A tyrosine stands out from a helical stretch of the target, phosphopantetheine adenylyltransferase from Bacteroidota, an enzyme of coenzyme A biosynthesis. The binder was a 124-residue nanobody, numbered here sequentially rather than by an antibody scheme. Nothing below was measured: every structure and every effect on binding was computed.

Target: MKKAVFSGSFDPITKGHEDIVMKALPLFDEVIVAIGINNVKKYTFSLEQRIQWIKDTFADCPKVKVMSYEGLTVNFCKENGANFIIRGLRGAADLEYETTIAEANKKINPDVETVFFLTEPSLRCVSSTVVKDLLKHNYPVAGFVPDKVVIKSI

Starting nanobody: QVQLVESGGGLVQAGDSLTLSCAASGRTSSISTMGWFRQHPGKEREFVASILLIGSGTYYADSVKGRFTISRDDVKNMVYLQMNSLKPEDTAVYYCAASNELEFGTEAEEYNYWGQGTQVTVSS

Computed backbone of the complex, before any changes:
Amino acid sequence: MKKAVFSGSFDPITKGHEDIVMKALPLFDEVIVAIGINNVKKYTFSLEQRIQWIKDTFADCPKVKVMSYEGLTVNFCKENGANFIIRGLRGAADLEYETTIAEANKKINPDVETVFFLTEPSLRCVSSTVVKDLLKHNYPVAGFVPDKVVIKSI
Amino acid sequence: QVQLVESGGGLVQAGDSLTLSCAASGRTSSISTMGWFRQHPGKEREFVASILLIGSGTYYADSVKGRFTISRDDVKNMVYLQMNSLKPEDTAVYYCAASNELEFGTEAEEYNYWGQGTQVTVSS
Repeated sequence: MKKAVFSGSFDPITKGHEDIVMKALPLFDEVIVAIGINNVKKYTFSLEQRIQWIKDTFADCPKVKVMSYEGLTVNFCKENGANFIIRGLRGAADLEYETTIAEANKKINPDVETVFFLTEPSLRCVSSTVVKDLLKHNYPVAGFVPDKVVIKSI
Repeated sequence: QVQLVESGGGLVQAGDSLTLSCAASGRTSSISTMGWFRQHPGKEREFVASILLIGSGTYYADSVKGRFTISRDDVKNMVYLQMNSLKPEDTAVYYCAASNELEFGTEAEEYNYWGQGTQVTVSS
């Protein structure tokens, strides 16, 4: 059984996140979309709301599970029998960053491999930070978040 | 639970080099990443560099890449910032920070612990 973990804050989930998960689904038996919690970080949206948006996004995808966790992603992988971490790459600038983290993760848990998916060019400018900035200035966020994600205000 | 103390700041001339040090004490086994931020007068803290404490990885802001080097000494629980070819625009209060997460955090709110800051002034 091939399980993969896609971790992030998902504050909120974006079309970029959705795209990466959809690309991963054909390769794995299960994809855990895992919200990493940092106790000192101020999140814009509640954990409950972020979980619900992920559930809504992947409601028709029985391979997708939603979980939250604290601590290192590779330890979460071990606890859940996941041997794969999936990440998106938006461009060459991400490559150095992401490969370095992947190497550090491999040192901690050699049984975990990181698999990268290329982000669609049209989604490279999509991020949770951009979505939050648009909301702060009362601009619409349709086209940046999954269709089933409705955000009233920040 | 983790305490960070910076040292090594001061007044230098443009083109000079300076090394900042950050000593970590307390429950240091809980931290996975350390970094440096700086704050210009009237501005928010901005990312300078970070280093993973597990594995071997560093990450730099574009404005300092090639001039600054972050390094660590695990036995002493020290992180260093070697600053070469200093410019007047490098003048700022430099802060050491540490995070429980294994990521190159480029935003201040991603860091759990902070030092008091050390002033670096680069005159022309």

In the starting model, that tyrosine, Tyr97, lay against the nanobody's Tyr59 and Phe104. The nanobody's CDR2 and CDR3 loops also covered the target's helical residues Thr100, Ile101, Ala104 and Ile108, and CDR3 reached a target loop at Asn38 and Val40. Each round modified the baseline, meaning the best design up to that point.

## Round 1: E101I/L102V

The double mutant E101I/L102V was classified as strongly affinity-reducing in the prediction. In CDR3, Glu101 had packed against and hydrogen-bonded to the target's Asn38, while Leu102 rested on the target's Ala104. Isoleucine cannot make that side-chain bond, and valine has a shorter reach than leucine. The variant could not be placed reliably on the target, and neither substitution could be blamed alone.

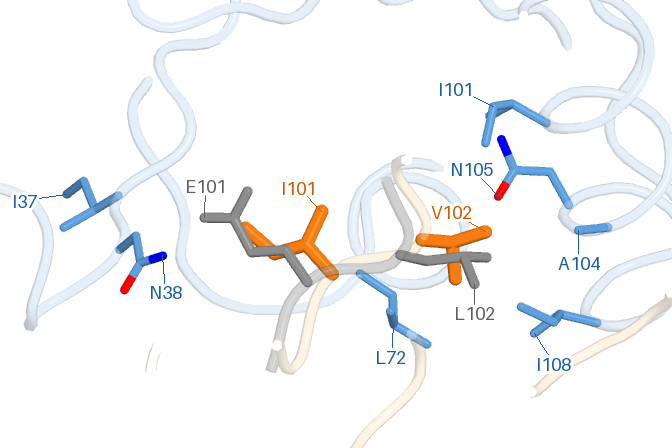
E101I/L102V near the target's Asn38, Ile101 and Ala104, with old side chains gray, new ones orange and target residues blue. Here and below, any dashes link polar atoms that lie close in one sampled model; the text follows the consensus of the predictions, so the two can differ.

## Round 2: Y59T

One would expect the Y59T variant to bind more weakly than the baseline. Tyr59 in CDR2 had packed against the target's Tyr97, whereas threonine made no lasting contact, probably because it was too small to replace the ring. The hydrogen bond from the binder's Asn112 to the target's Asn38 also disappeared.

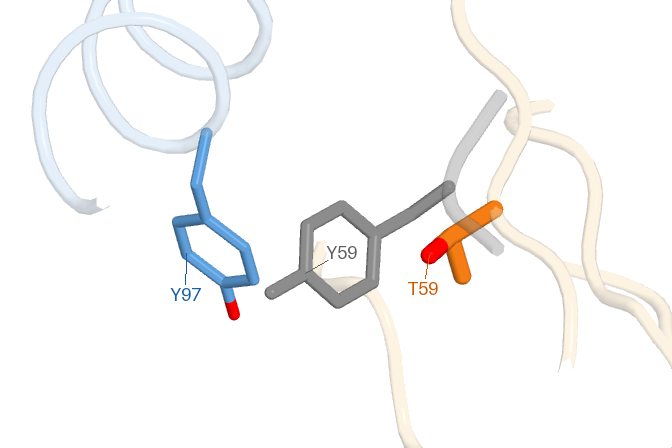
Y59T beside the target's Tyr97.

## Round 3: E110L/Y111F

There was reason to expect that E110L/Y111F would make binding much weaker. In CDR3, Glu110 had formed a backbone hydrogen bond to the target's Asn38, and Tyr111 only grazed the target's Val40. The pair removed a charge and a hydroxyl beside a polar target loop, and no dependable pose remained. The old contacts did not explain so large a loss, since leucine has the same backbone groups.

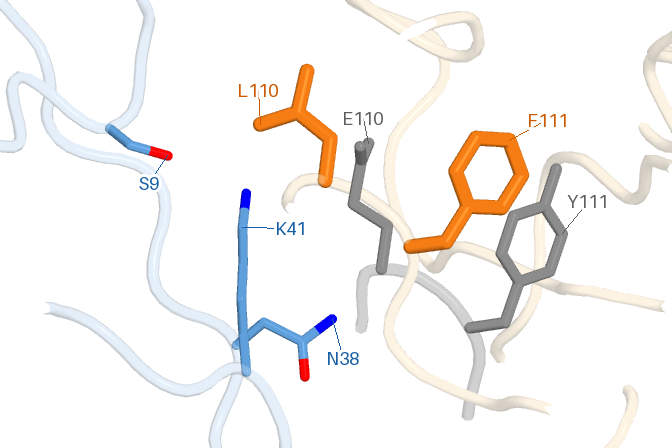
E110L/Y111F with the target's Ser9, Asn38 and Lys41.

## Round 4: E101Q/N112S

For E101Q/N112S, the computed classification was roughly affinity-neutral. Both CDR3 positions lost their hydrogen bonds to the target's Asn38, but Gln101 still packed on that residue and Ser112 still packed on the target's Val40. Those bonds therefore seemed dispensable, perhaps because water can satisfy exposed polar groups about as well. The starting design remained the baseline.

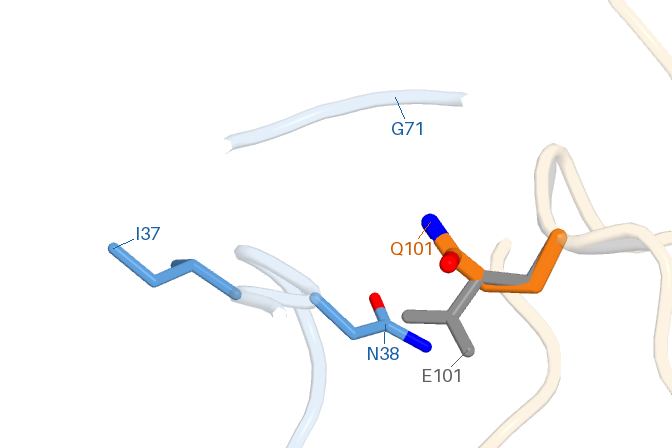
E101Q near the target's Ile37, Asn38 and Gly71.

## Round 5: L102W

One would expect the L102W variant to bind far more weakly than the baseline. The binder's Leu102 had sat against the target's Ala104, with Leu72, Ile101 and Ile108 of the target nearby. Tryptophan yielded no trustworthy pose. Although it is hydrophobic, its broad, rigid ring system was probably a poor fit for the space leucine occupied.

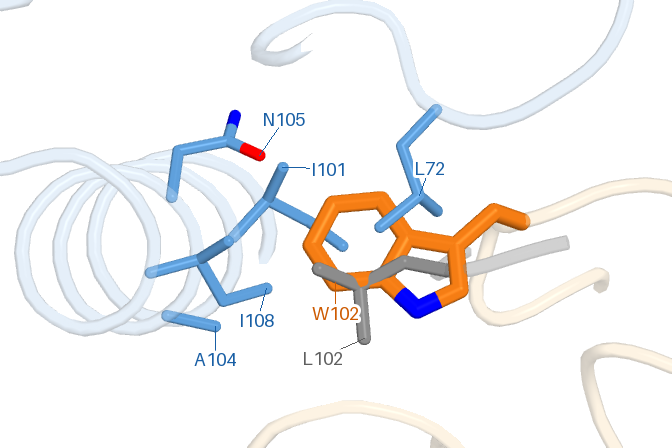
L102W among the target's Leu72, Ile101, Ala104, Asn105 and Ile108.

## Round 6: Y59D

Y59D gave reason to expect much weaker binding. The binder lost the ring that had packed on the target's Tyr97, and the model no longer settled on a pose. The predicted loss exceeded that with threonine, suggesting that a negative charge here carried a cost beyond the missing ring.

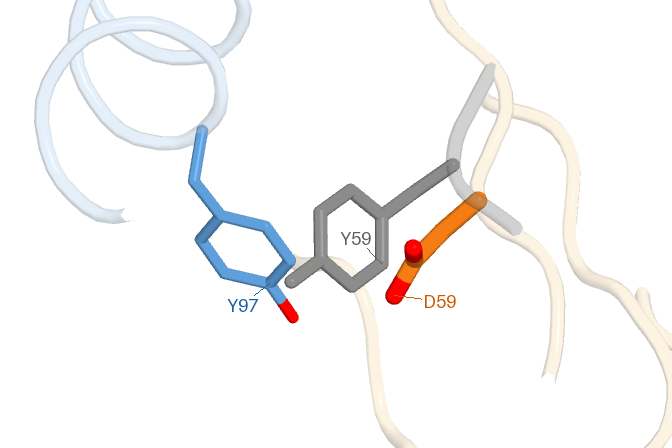
Y59D next to the target's Tyr97.

## Round 7: L102I

The L102I mutant was classed as affinity-reducing by the prediction. The leucine contact with the target's Ala104 gave way to an uncertain pose. Isoleucine has the same size and similar hydrophobicity but branches closer to the backbone, so this position appeared sensitive to shape itself.

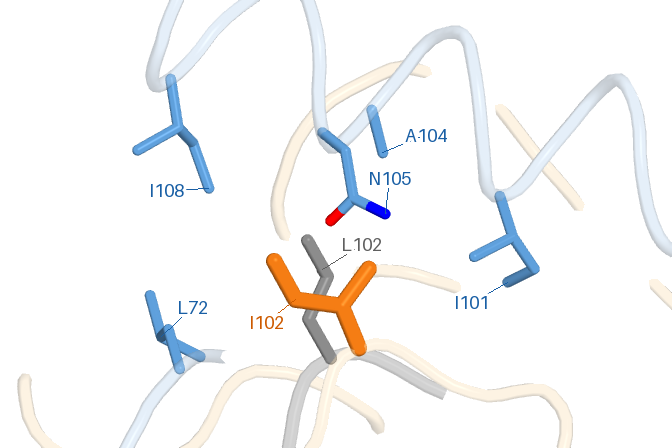
L102I with the target's Leu72, Ile101, Ala104 and Ile108.

## Round 8: F104L/E110F

With F104L/E110F, one would expect much weaker binding than with the baseline. Phe104 in CDR3 had packed across the target's Tyr97, Thr100 and Ile101 and made a backbone hydrogen bond to Tyr97, while the binder's Glu110 had bonded through its backbone to the target's Asn38. No reliable pose emerged. Losing the flat ring or losing the acid could each have contributed.

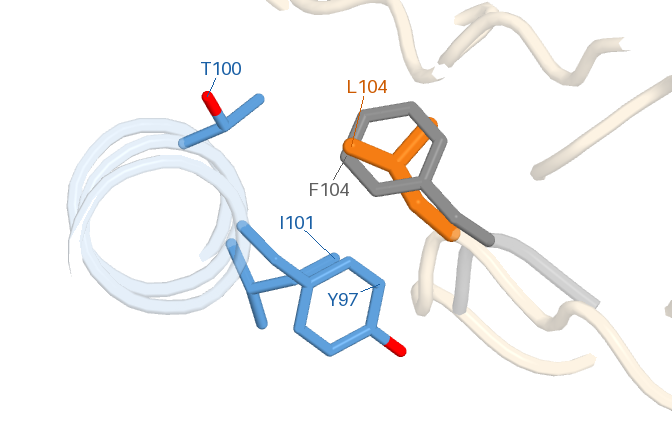
F104L facing the target's Tyr97, Thr100 and Ile101.

## Round 9: S32Y/F104Y

There was reason to expect that S32Y/F104Y would make binding much stronger. Ser32 in CDR1 had hardly reached the target's Leu72, but tyrosine packed against it. The binder's Tyr104 kept the packing on Tyr97 and Ile101 and the backbone bond to Tyr97, and now hydrogen-bonded to Thr100, a natural partner for its added hydroxyl.

CDR2 gained contacts too: Leu52 met the target's Thr100, and Ile54 met the target's Ala104 and Lys107. The two tyrosines were not tested separately, so they shared the credit, and both entered the baseline.

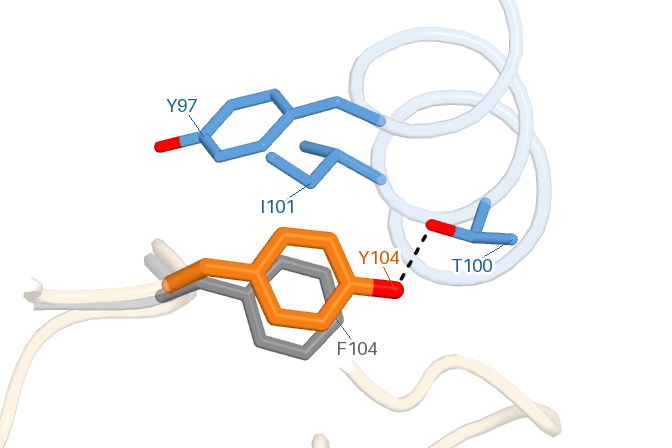
F104Y against the target's Tyr97, Thr100 and Ile101.

## Round 10: G105Y

The prediction placed G105Y in the affinity-enhancing class. Neither glycine nor tyrosine at this CDR3 position held a steady contact with the target, but the binder's Glu110 gained a salt bridge to the target's Lys41. Replacing a flexible glycine may have steadied the loop, an indirect effect that the contacts could not confirm. Tyr105 was carried forward.

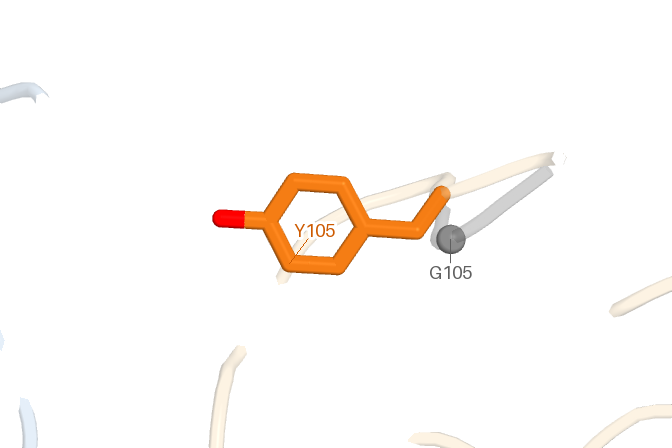
G105Y, with no target residue close enough to be drawn.

## Round 11: Y32W

One would expect the Y32W variant to bind about as tightly as the baseline. Tryptophan kept the packing on the target's Leu72 and extended to the target's Ile108. Elsewhere, the binder's Glu110 regained its backbone bond to Asn38, while Leu52 lost touch with the target's Thr100. The gains and the loss may have offset each other, and Tyr32 stayed.

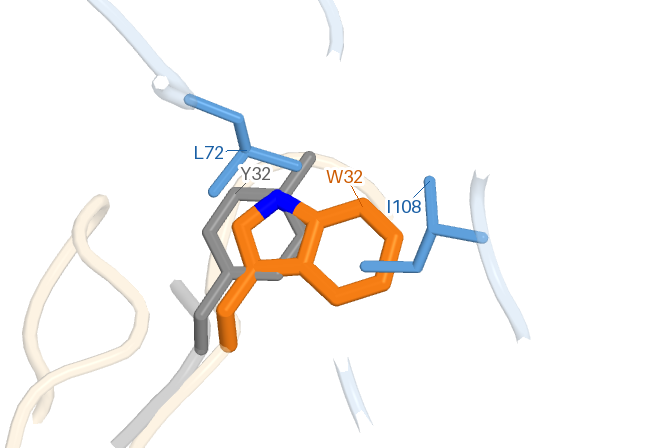
Y32W beside the target's Leu72 and Ile108.

## Round 12: S99L

For S99L, there was reason to expect stronger binding. Ser99 in CDR3 had made no consistent target contact, and leucine only brushed the target's Asn38. So faint a contact hardly explained the gain, which might instead have come from better packing within the nanobody. Leu99 joined the baseline.

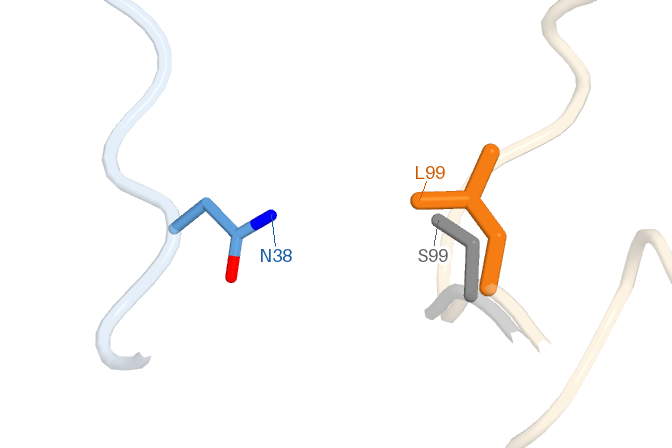
S99L near the target's Asn38.

## Round 13: E103P/Y111F

E103P/Y111F was classified as sharply affinity-reducing in the modelling. Glu103 in CDR3 had formed a salt bridge with Arg87, on a target strand, while the binder's Tyr111 lightly touched the target's Val40. The variant had no credible pose. Proline removes the charge and constrains the backbone, but Y111F had also been part of the large predicted loss in round 3, so it could not be assumed harmless.

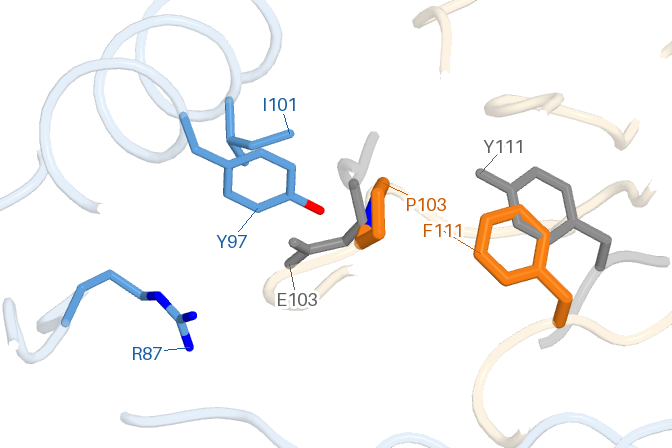
E103P/Y111F with the target's Arg87, Tyr97 and Ile101.

## Round 14: Y32D/L102Y

One would expect Y32D/L102Y to bind far more weakly than the baseline. The binder's Tyr32 and Leu102 had covered the target's Leu72 and Ala104, respectively. The pair brought a charge to one hydrophobic contact and a bulky ring to the other, and the pose became unreliable. Either mismatch might have been enough.

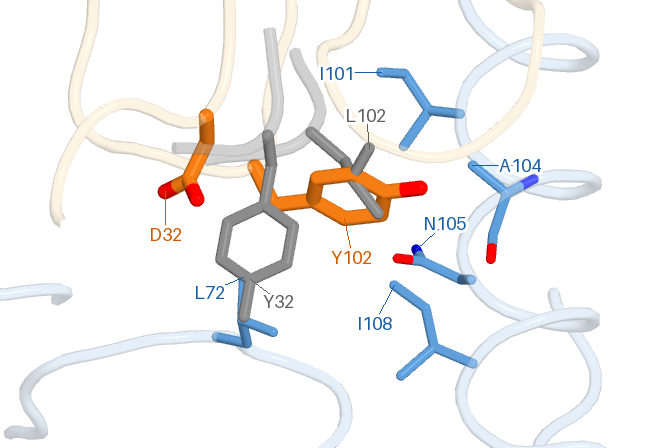
Y32D/L102Y around the target's Leu72, Ile101, Ala104 and Ile108.

## Round 15: Y32L/L102A

There was reason to expect that Y32L/L102A would leave binding much weaker. Both new side chains were nonpolar, but smaller than those that had packed on the target's Leu72 and Ala104, and no convincing pose was found. The pair may have left the patch underfilled, though the separate effects were unknown.

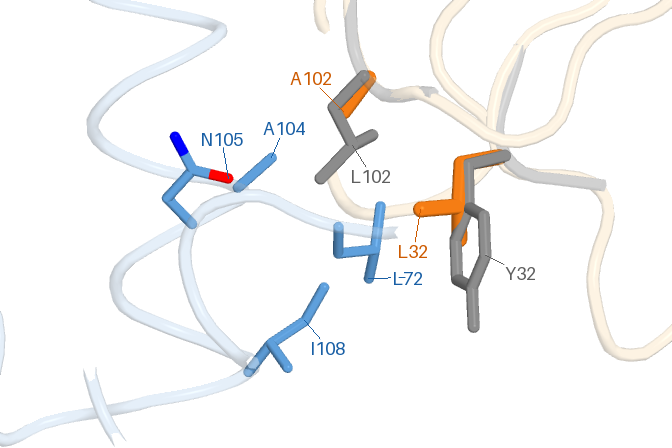
Y32L/L102A laid onto the earlier design's pose, near the target's Leu72, Ala104, Asn105 and Ile108.

## Round 16: Y59F/N112H

The Y59F/N112H mutant fell in the affinity-reducing class, as predicted. The binder's Phe59 still packed on the target's Tyr97. His112 kept the hydrogen bond to the target's Asn38 and the packing on Val40, and added contact with Lys41. These contacts did not account for the decline, which could have come from the missing hydroxyl, the larger histidine or both.

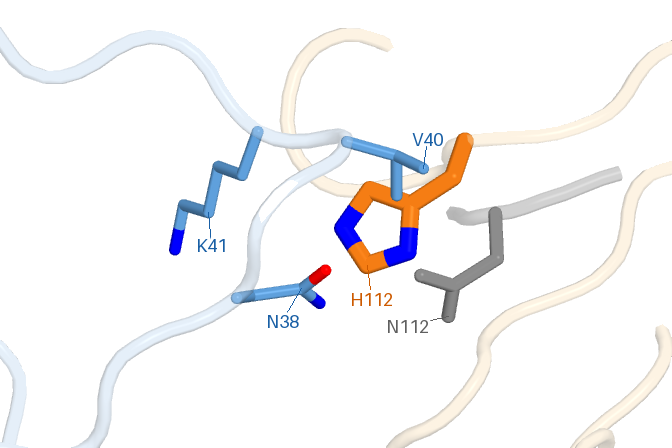
N112H beside the target's Asn38, Val40 and Lys41.

## The resulting design

The best design was the baseline set in round 12, carrying S32Y/S99L/F104Y/G105Y. Its interface was modelled with confidence, and it was predicted to bind much more strongly than the starting nanobody.

Final nanobody: QVQLVESGGGLVQAGDSLTLSCAASGRTSSIYTMGWFRQHPGKEREFVASILLIGSGTYYADSVKGRFTISRDDVKNMVYLQMNSLKPEDTAVYYCAALNELEYYTEAEEYNYWGQGTQVTVSS

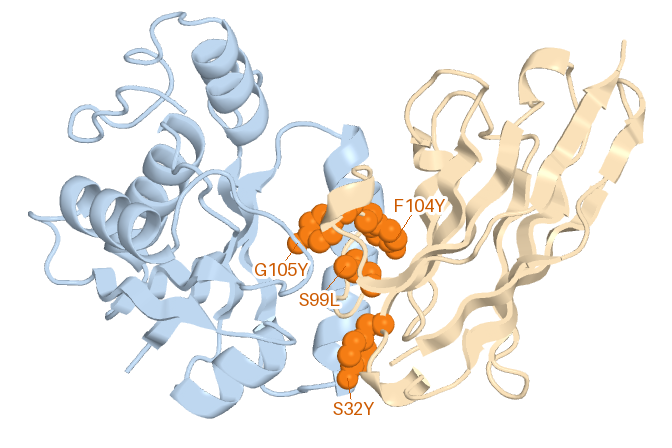
The whole final complex, with the target pale blue, the binder pale orange and the side chains that differ from the start as orange spheres.

The predictions favored close hydrophobic cover of the target's helical face. On the binder, that meant tyrosine at 59 against Tyr97, tyrosine at 104 spanning Tyr97 and Ile101 and bonding to Thr100, and leucine at 102 on Ala104. Leu52 and Ile54, never varied, extended that cover as far as the target's Lys107 and Ile108. Binder position 32 suited a large aromatic, tyrosine or tryptophan, over the target's Leu72.

Around this core, the favored design paired its Glu103 and Glu110 with the target's Arg87 and Lys41, although neither acid was tested alone. The hydrogen bonds from binder positions 101 and 112 to Asn38 seemed less important, while Leu99 and Tyr105 helped with little or no direct contact. The predictions argued against reshaping Leu102, even to isoleucine, against small or acidic residues at 59, and against combinations that removed the ring at 32 or 104, the acid at 103 or 110, or the hydroxyl at 111.